# Shaping a nanobody against a DUF2750 protein

The target was a DUF2750 domain-containing protein from Mycobacteriales, possibly just one domain of it. The site lay mainly on helices, one near the N-terminus and others farther along the chain, with neighboring loops.

Target sequence: MDETSAGAAAAAILDELVGPFYDADGVTGYLGLDGDDLARMVAAEQVIWVPLAGGTPVFPAWQFPDGRWVDERLLTVWQALRRAAEPWTAACWMCAPSADLDDQTAITYLTRGPRDPRRLDTVLARASEDGARWLQ

Starting nanobody: QVQLQESGGGLVQAGGSLRLSCVASGRTSGIIANVWFRQAPGKERKFVAAIIAGITYYAESVKGRFTISRDNAKNTVHLQMNSLKPEDTAVYYCHSIDGENLESYWGKGTQVTVSS

Folding the sequences together gives this model.
Amino acid sequence: MDETSAGAAAAAILDELVGPFYDADGVTGYLGLDGDDLARMVAAEQVIWVPLAGGTPVFPAWQFPDGRWVDERLLTVWQALRRAAEPWTAACWMCAPSADLDDQTAITYLTRGPRDPRRLDTVLARASEDGARWLQ
Amino acid sequence: QVQLQESGGGLVQAGGSLRLSCVASGRTSGIIANVWFRQAPGKERKFVAAIIAGITYYAESVKGRFTISRDNAKNTVHLQMNSLKPEDTAVYYCHSIDGENLESYWGKGTQVTVSS
Repeated sequence: MDETSAGAAAAAILDELVGPFYDADGVTGYLGLDGDDLARMVAAEQVIWVPLAGGTPVFPAWQFPDGRWVDERLLTVWQALRRAAEPWTAACWMCAPSADLDDQTAITYLTRGPRDPRRLDTVLARASEDGARWLQ
Repeated sequence: QVQLQESGGGLVQAGGSLRLSCVASGRTSGIIANVWFRQAPGKERKFVAAIIAGITYYAESVKGRFTISRDNAKNTVHLQMNSLKPEDTAVYYCHSIDGENLESYWGKGTQVTVSS
């Protein structure tokens, strides 16, 4: 983090860690989703989202690594974390590098590493352990 | 509404240590991020350390010397400051954000003065 960030609130730190974001129009127009479909996906945890002040959802761009649909591996991790945490907590967890993941984020580890199904198992085990600690 | 109260500041000689605390009260269950900032006289408020969803972050100038931690049972965030330098002299502010709605909260600050 940059020491010269003047007067920065934690919201700015969260934005830098988790962003950039699409708003709802960005997701629906660019990715070919219907607006009503997007609202249903949000309600059903079928897309990764975080609330802005006031509650309006925004959508981290990293969930669409091939530019089309939510990556199913990332969505599985999101859903596991959401059982234990609010949306911002879950999103931040996915964006934080970890030594257990070869100093990568869960996102990079799953989407840019070798295509090994055991990688998802590793991330889910971490998510379960951390989620359990959060509920304490 | 969340209230934050810092404590643990004071006057210390260079090379010494202080432990700052920030106690949160009110509706604290949604707080995801706890951050320490500092502000020297006439300077902008600068990032020192953060703990966000259990992950710690530090400004380069304090890495290896400062440690942030959170005691969830007591709703308290600590900043352990070792090997203090005169350049660390500042008012230290506790800052928190609620992960449900991004409401943010600030403490009133605690003075740290490091003498040569």

Every structure and binding effect here was computed, and nothing was measured. Numbering runs sequentially along each chain, without an antibody scheme. Each design was built on and compared with the baseline, the best design so far. The first baseline was the starting nanobody, which had no reliable modelled pose.

## The loops and their surroundings

The first design combined I52->V in CDR2 with G99->S in CDR3, and it was predicted to bind better. A defined pose emerged, with V52 against the target's I13 and S99 against its E86. Valine is a smaller hydrophobe than isoleucine and serine restricts the backbone more than glycine, but their effects could not be separated. Both entered the baseline.

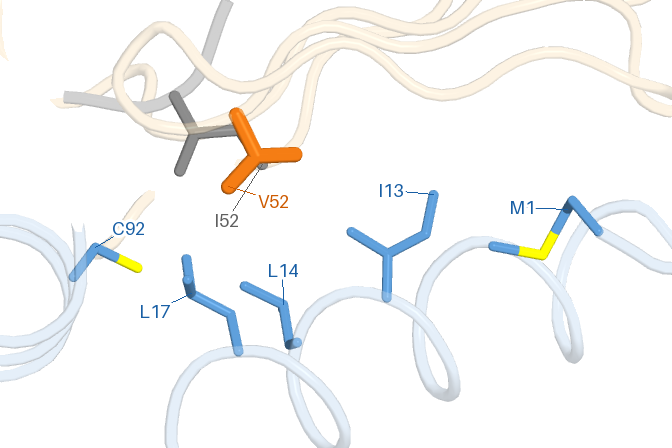
The I52->V edit near target I13, L14, L17 and C92, with the old side chain gray, the new one orange and target residues blue. Throughout, dashed lines are the polar contacts of just the one model drawn; the discussion ignores those that don't recur across predictions.

Two CDR3 edits, S99->G and N101->T, were expected to reduce affinity sharply. S99 had rested on target E86, while N101 had only grazed the target around P51. Afterward, no dependable pose remained. Both designs with glycine at 99 lacked one, hinting that serine helped, though T101 may have shared the blame.

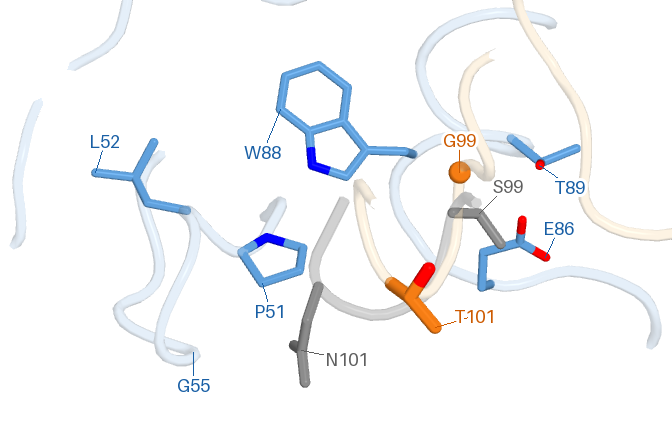
The S99->G and N101->T edits, with target P51, E86, W88 and T89.

With S29->G in CDR1 and Y58->R in CDR2, predicted binding was essentially unchanged. Neither residue at 29 held a steady contact, and arginine merely brushed target M1, as tyrosine had. Both positions seemed peripheral, and the baseline stayed.

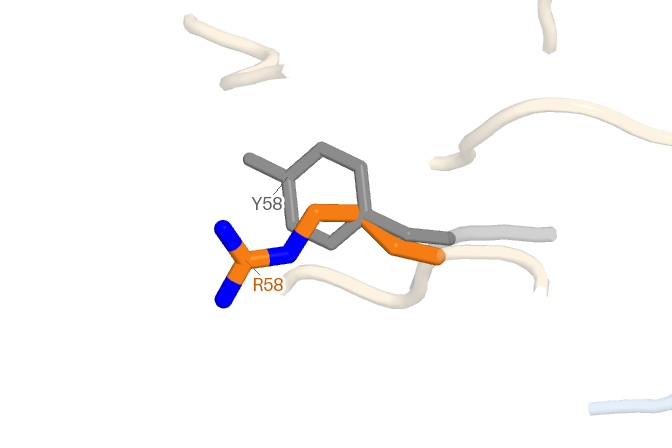
The Y58->R edit, with no target residue near enough to draw.

The CDR3 edit I97->Y underperformed badly in silico. Isoleucine had sat against A10 on the target's N-terminal helix, whereas the tyrosine design had no convincing pose. A long ring with a polar tip may not have fitted so close to the helix.

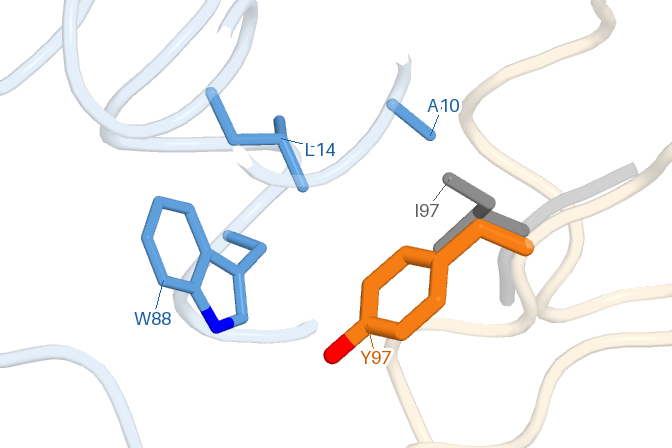
The I97->Y edit, with target A10, L14 and W88.

## Around the target's W88 and W93

A53->F in CDR2 was expected to enhance affinity and joined the baseline. Alanine had reached only target C92, while phenylalanine also covered W93 and A96, probably burying more nonpolar surface. Elsewhere, the binder's S99 gained a hydrogen bond to target T89.

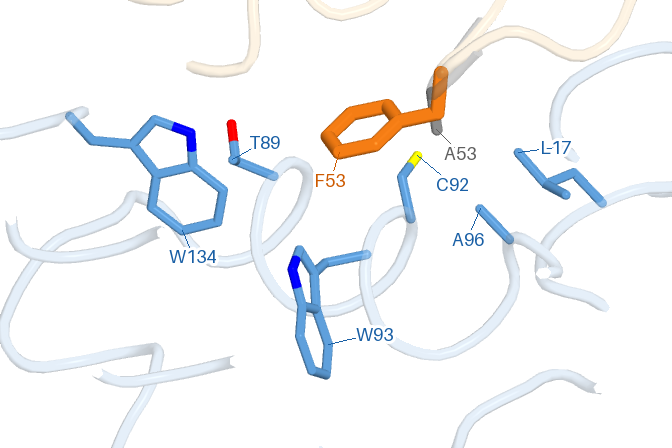
The A53->F edit, with target T89, C92, W93, A96 and W134.

Pairing G30->S in CDR1 with F53->Y gave a design predicted to bind far worse. Position 30 lost its faint touch on target T89, and tyrosine kept target W93 and A96 but lost C92. Binder F47 also lost a backbone hydrogen bond to target T4, A59 lost its packing on target E3, and the S99 bond to T89 disappeared. A hydroxyl may have been unwelcome on this nonpolar patch, or the loop may have needed glycine's flexibility.

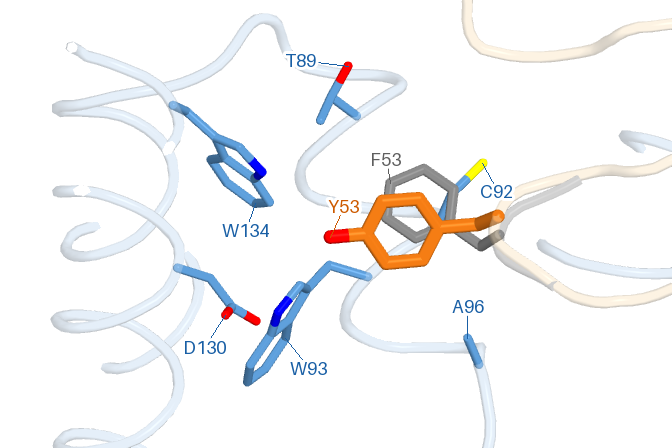
The F53->Y edit, with target C92, W93, A96 and W134.

I32->L in CDR1 outperformed the baseline in silico and replaced it. Both isomers contacted target L14 and W88, but leucine traded T89 for C92. Branching farther from the backbone perhaps suited this hydrophobic spot. The gain came even though binder S99 lost its hydrogen bond to T89.

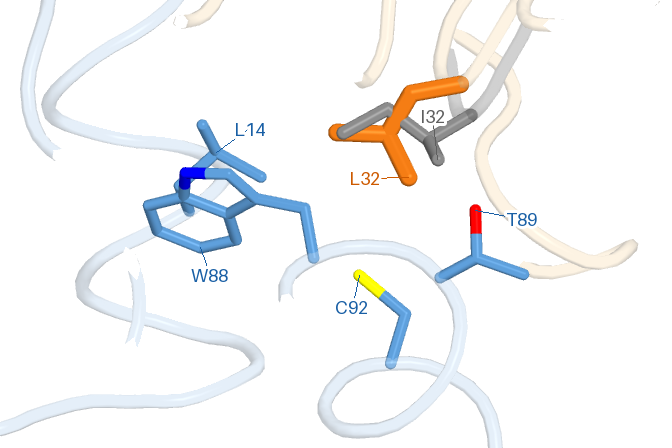
The I32->L edit, with target L14, W88, T89 and C92.

## Along the target's N-terminal helix

A large drop in affinity was predicted for Y57->L with A59->L, both in CDR2. Tyrosine had spanned target M1, I13 and E16, while leucine kept only the latter two. Position 59 lost its light contacts with target M1 and E3. Binder V52 gained target C92, yet the lost ring or the added bulk at 59 apparently mattered more.

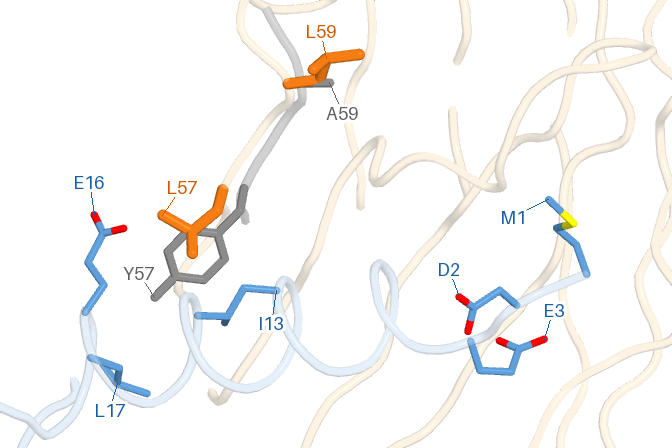
The Y57->L and A59->L edits, with target M1, E3, I13 and E16.

Y58->M in CDR2, together with L102->F in CDR3, also fell far behind in silico. Methionine lost tyrosine's marginal contact with target M1, phenylalanine met target L14 and W88 just as leucine had, and binder E100 gained packing on target E86. These contacts did not explain the loss. Since 58 had tolerated arginine, crowding at 102 was a plausible but unisolated cause.

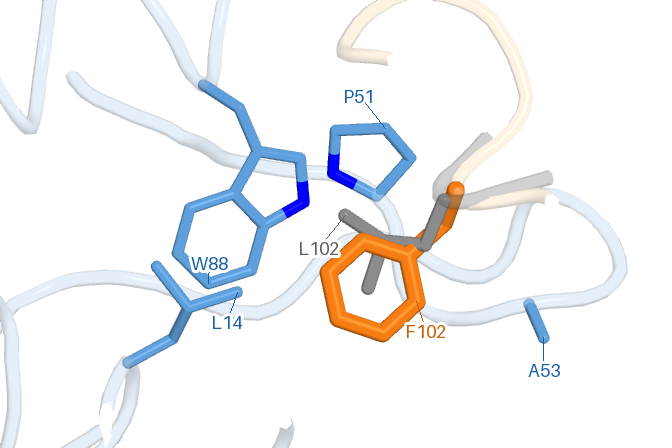
The L102->F edit, with target L14, P51 and W88.

The CDR1 edit A33->L was predicted to bind better and was carried forward. Alanine had made no lasting contact, but leucine reached target A10 and I13. The longer side chain probably filled empty space against the helix's nonpolar face.

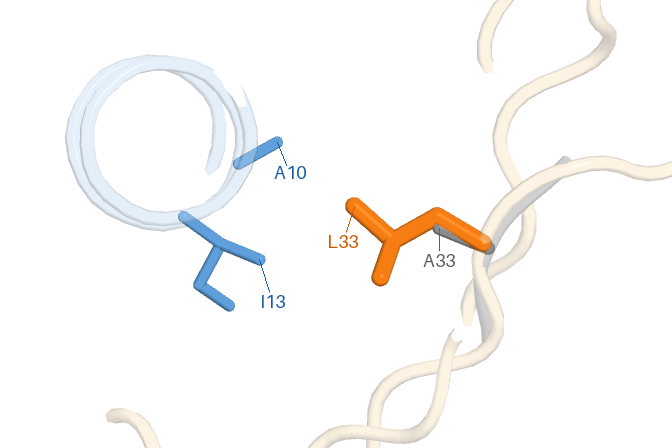
The A33->L edit, with target A10 and I13.

## CDR1 and the tip of CDR2

G54->N in CDR2 left expected affinity about level and was not kept. Glycine had no stable contact, whereas asparagine hydrogen-bonded to the backbone of target P97. Binder S99 gained packing on target E86, and F53 lost T89. The new bond may only have repaid the cost of displacing water.

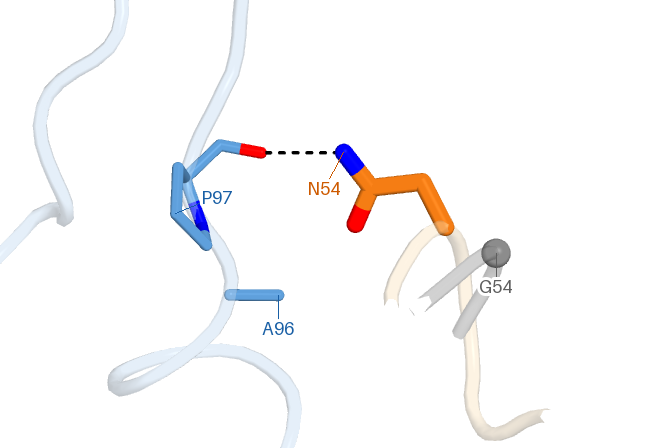
The G54->N edit, with target A96 and P97.

A design carrying L32->A and the CDR3 edit E100->K underperformed in silico. Leucine's packing on target L14, W88 and C92 shrank to a glancing contact with T89. Lysine lay against target E86, removing a close pairing of negative charges, and binder L102 picked up target L52. Any electrostatic benefit was probably outweighed by the lost hydrophobic packing.

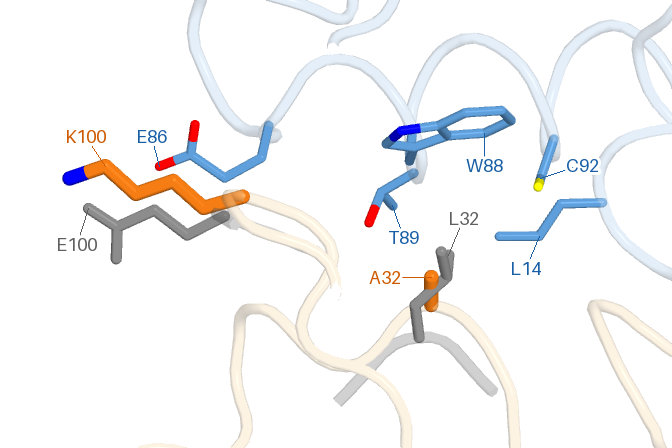
The L32->A and E100->K edits, with target L14, E86, W88, T89 and C92.

On its own, L32->Q was expected to reduce affinity greatly. Glutamine gave up the same three target contacts and only skimmed T89 and W134. New contacts from binder G30, L33 and S99, including a backbone hydrogen bond from G30 to target T89, did not compensate. Along with the alanine and isoleucine results, this suggested that position 32 needed both hydrophobic bulk and a suitable shape.

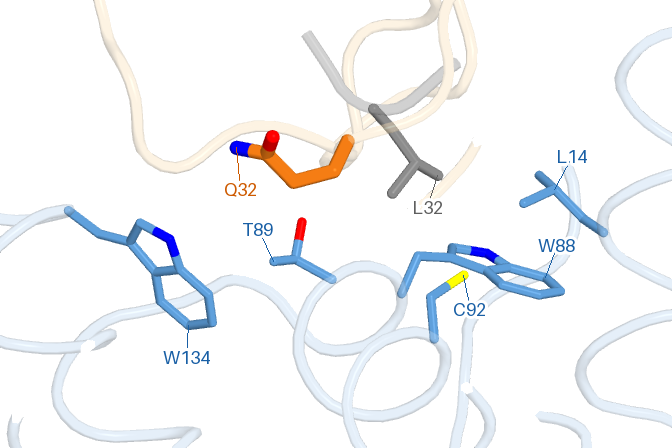
The L32->Q edit, with target L14, W88, T89, C92 and W134.

F53->L performed on par with the baseline in silico, so phenylalanine stayed. In this baseline the ring touched target T89, C92, W93 and W134. Leucine kept just C92 and W93, while binder S99 gained target E86. Covering those two central residues with a sizable hydrophobe seemed sufficient, even without a ring.

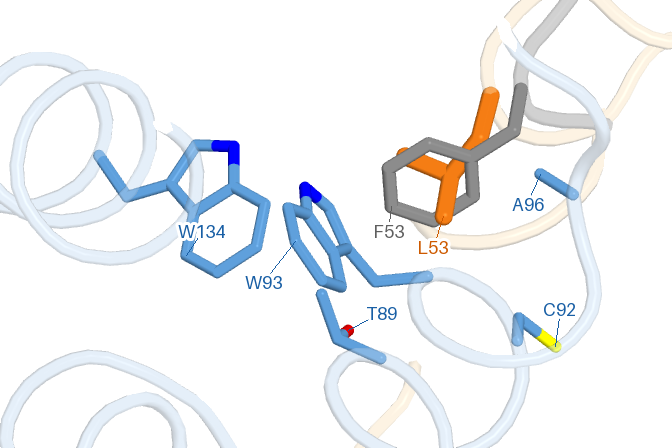
The F53->L edit, with target T89, C92, W93 and W134.

G54->N returned alongside its CDR2 neighbor I55->V, and this design was predicted to bind better, becoming the baseline. N54 again bonded to the backbone of target P97, where glycine had offered no steady contact. Valine retained isoleucine's contacts with target L17 and A96 but released P97, and binder L32 added target T89. Because N54 alone had been neutral, valine appeared to matter, either by itself or by making room for asparagine.

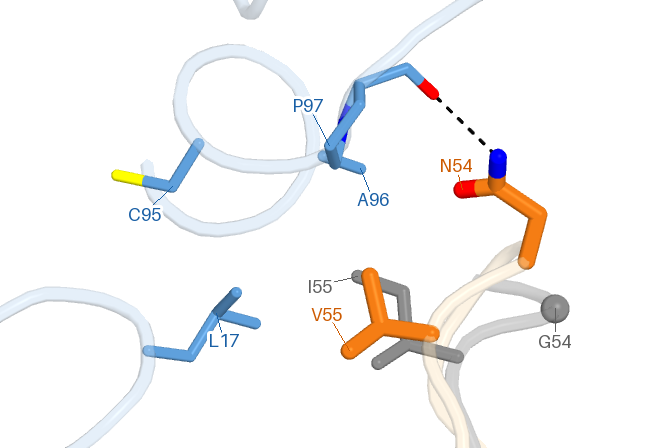
The I55->V and G54->N edits, with target L17, A96 and P97.

## What this target wants

That last design was the best overall. It carried I32->L, A33->L, I52->V, A53->F, G54->N, I55->V and G99->S, and was predicted to bind far better than the start, with a confidently modelled interface.

Final nanobody: QVQLQESGGGLVQAGGSLRLSCVASGRTSGILLNVWFRQAPGKERKFVAAIVFNVTYYAESVKGRFTISRDNAKNTVHLQMNSLKPEDTAVYYCHSIDSENLESYWGKGTQVTVSS

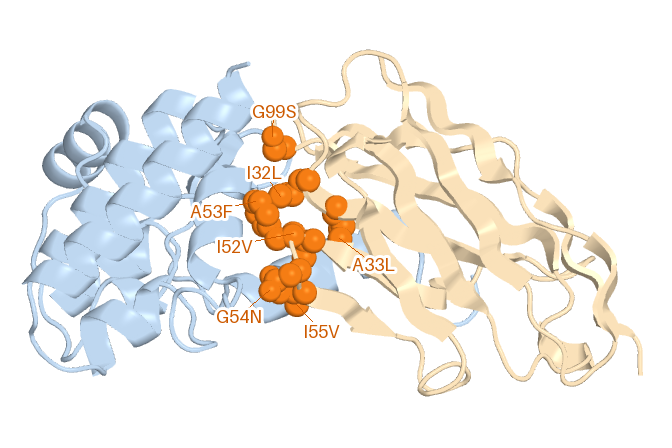
The final complex, with the target pale blue, the binder pale orange and side chains differing from the start as orange spheres.

The predictions favored a largely hydrophobic interface with carefully sized side chains. The clearest preferences were leucine at binder position 32, against target W88, T89 and C92; leucine at 33, against target A10 and I13; and phenylalanine or leucine at 53, over target C92 and W93. Compact valines at 52 and 55 met target L17, though each arrived with another edit.

Binder I97 and Y57, with framework residues F37, F47 and W106, covered the target's N-terminal helix, while L102 rested on target W88. Polar binder residues supplied hydrogen bonds, N54 to the target's P97 backbone and S99 to its T89, but an extra hydrogen bond did not guarantee a predicted gain.

The predictions argued most directly against glutamine at binder position 32 and tyrosine at 97. Paired edits also cast doubt on alanine at 32, tyrosine at 53, leucines at 57 and 59, glycine at 99 and phenylalanine at 102. Binder E100 remained near the like-charged target E86, and whether changing it alone would help was left open.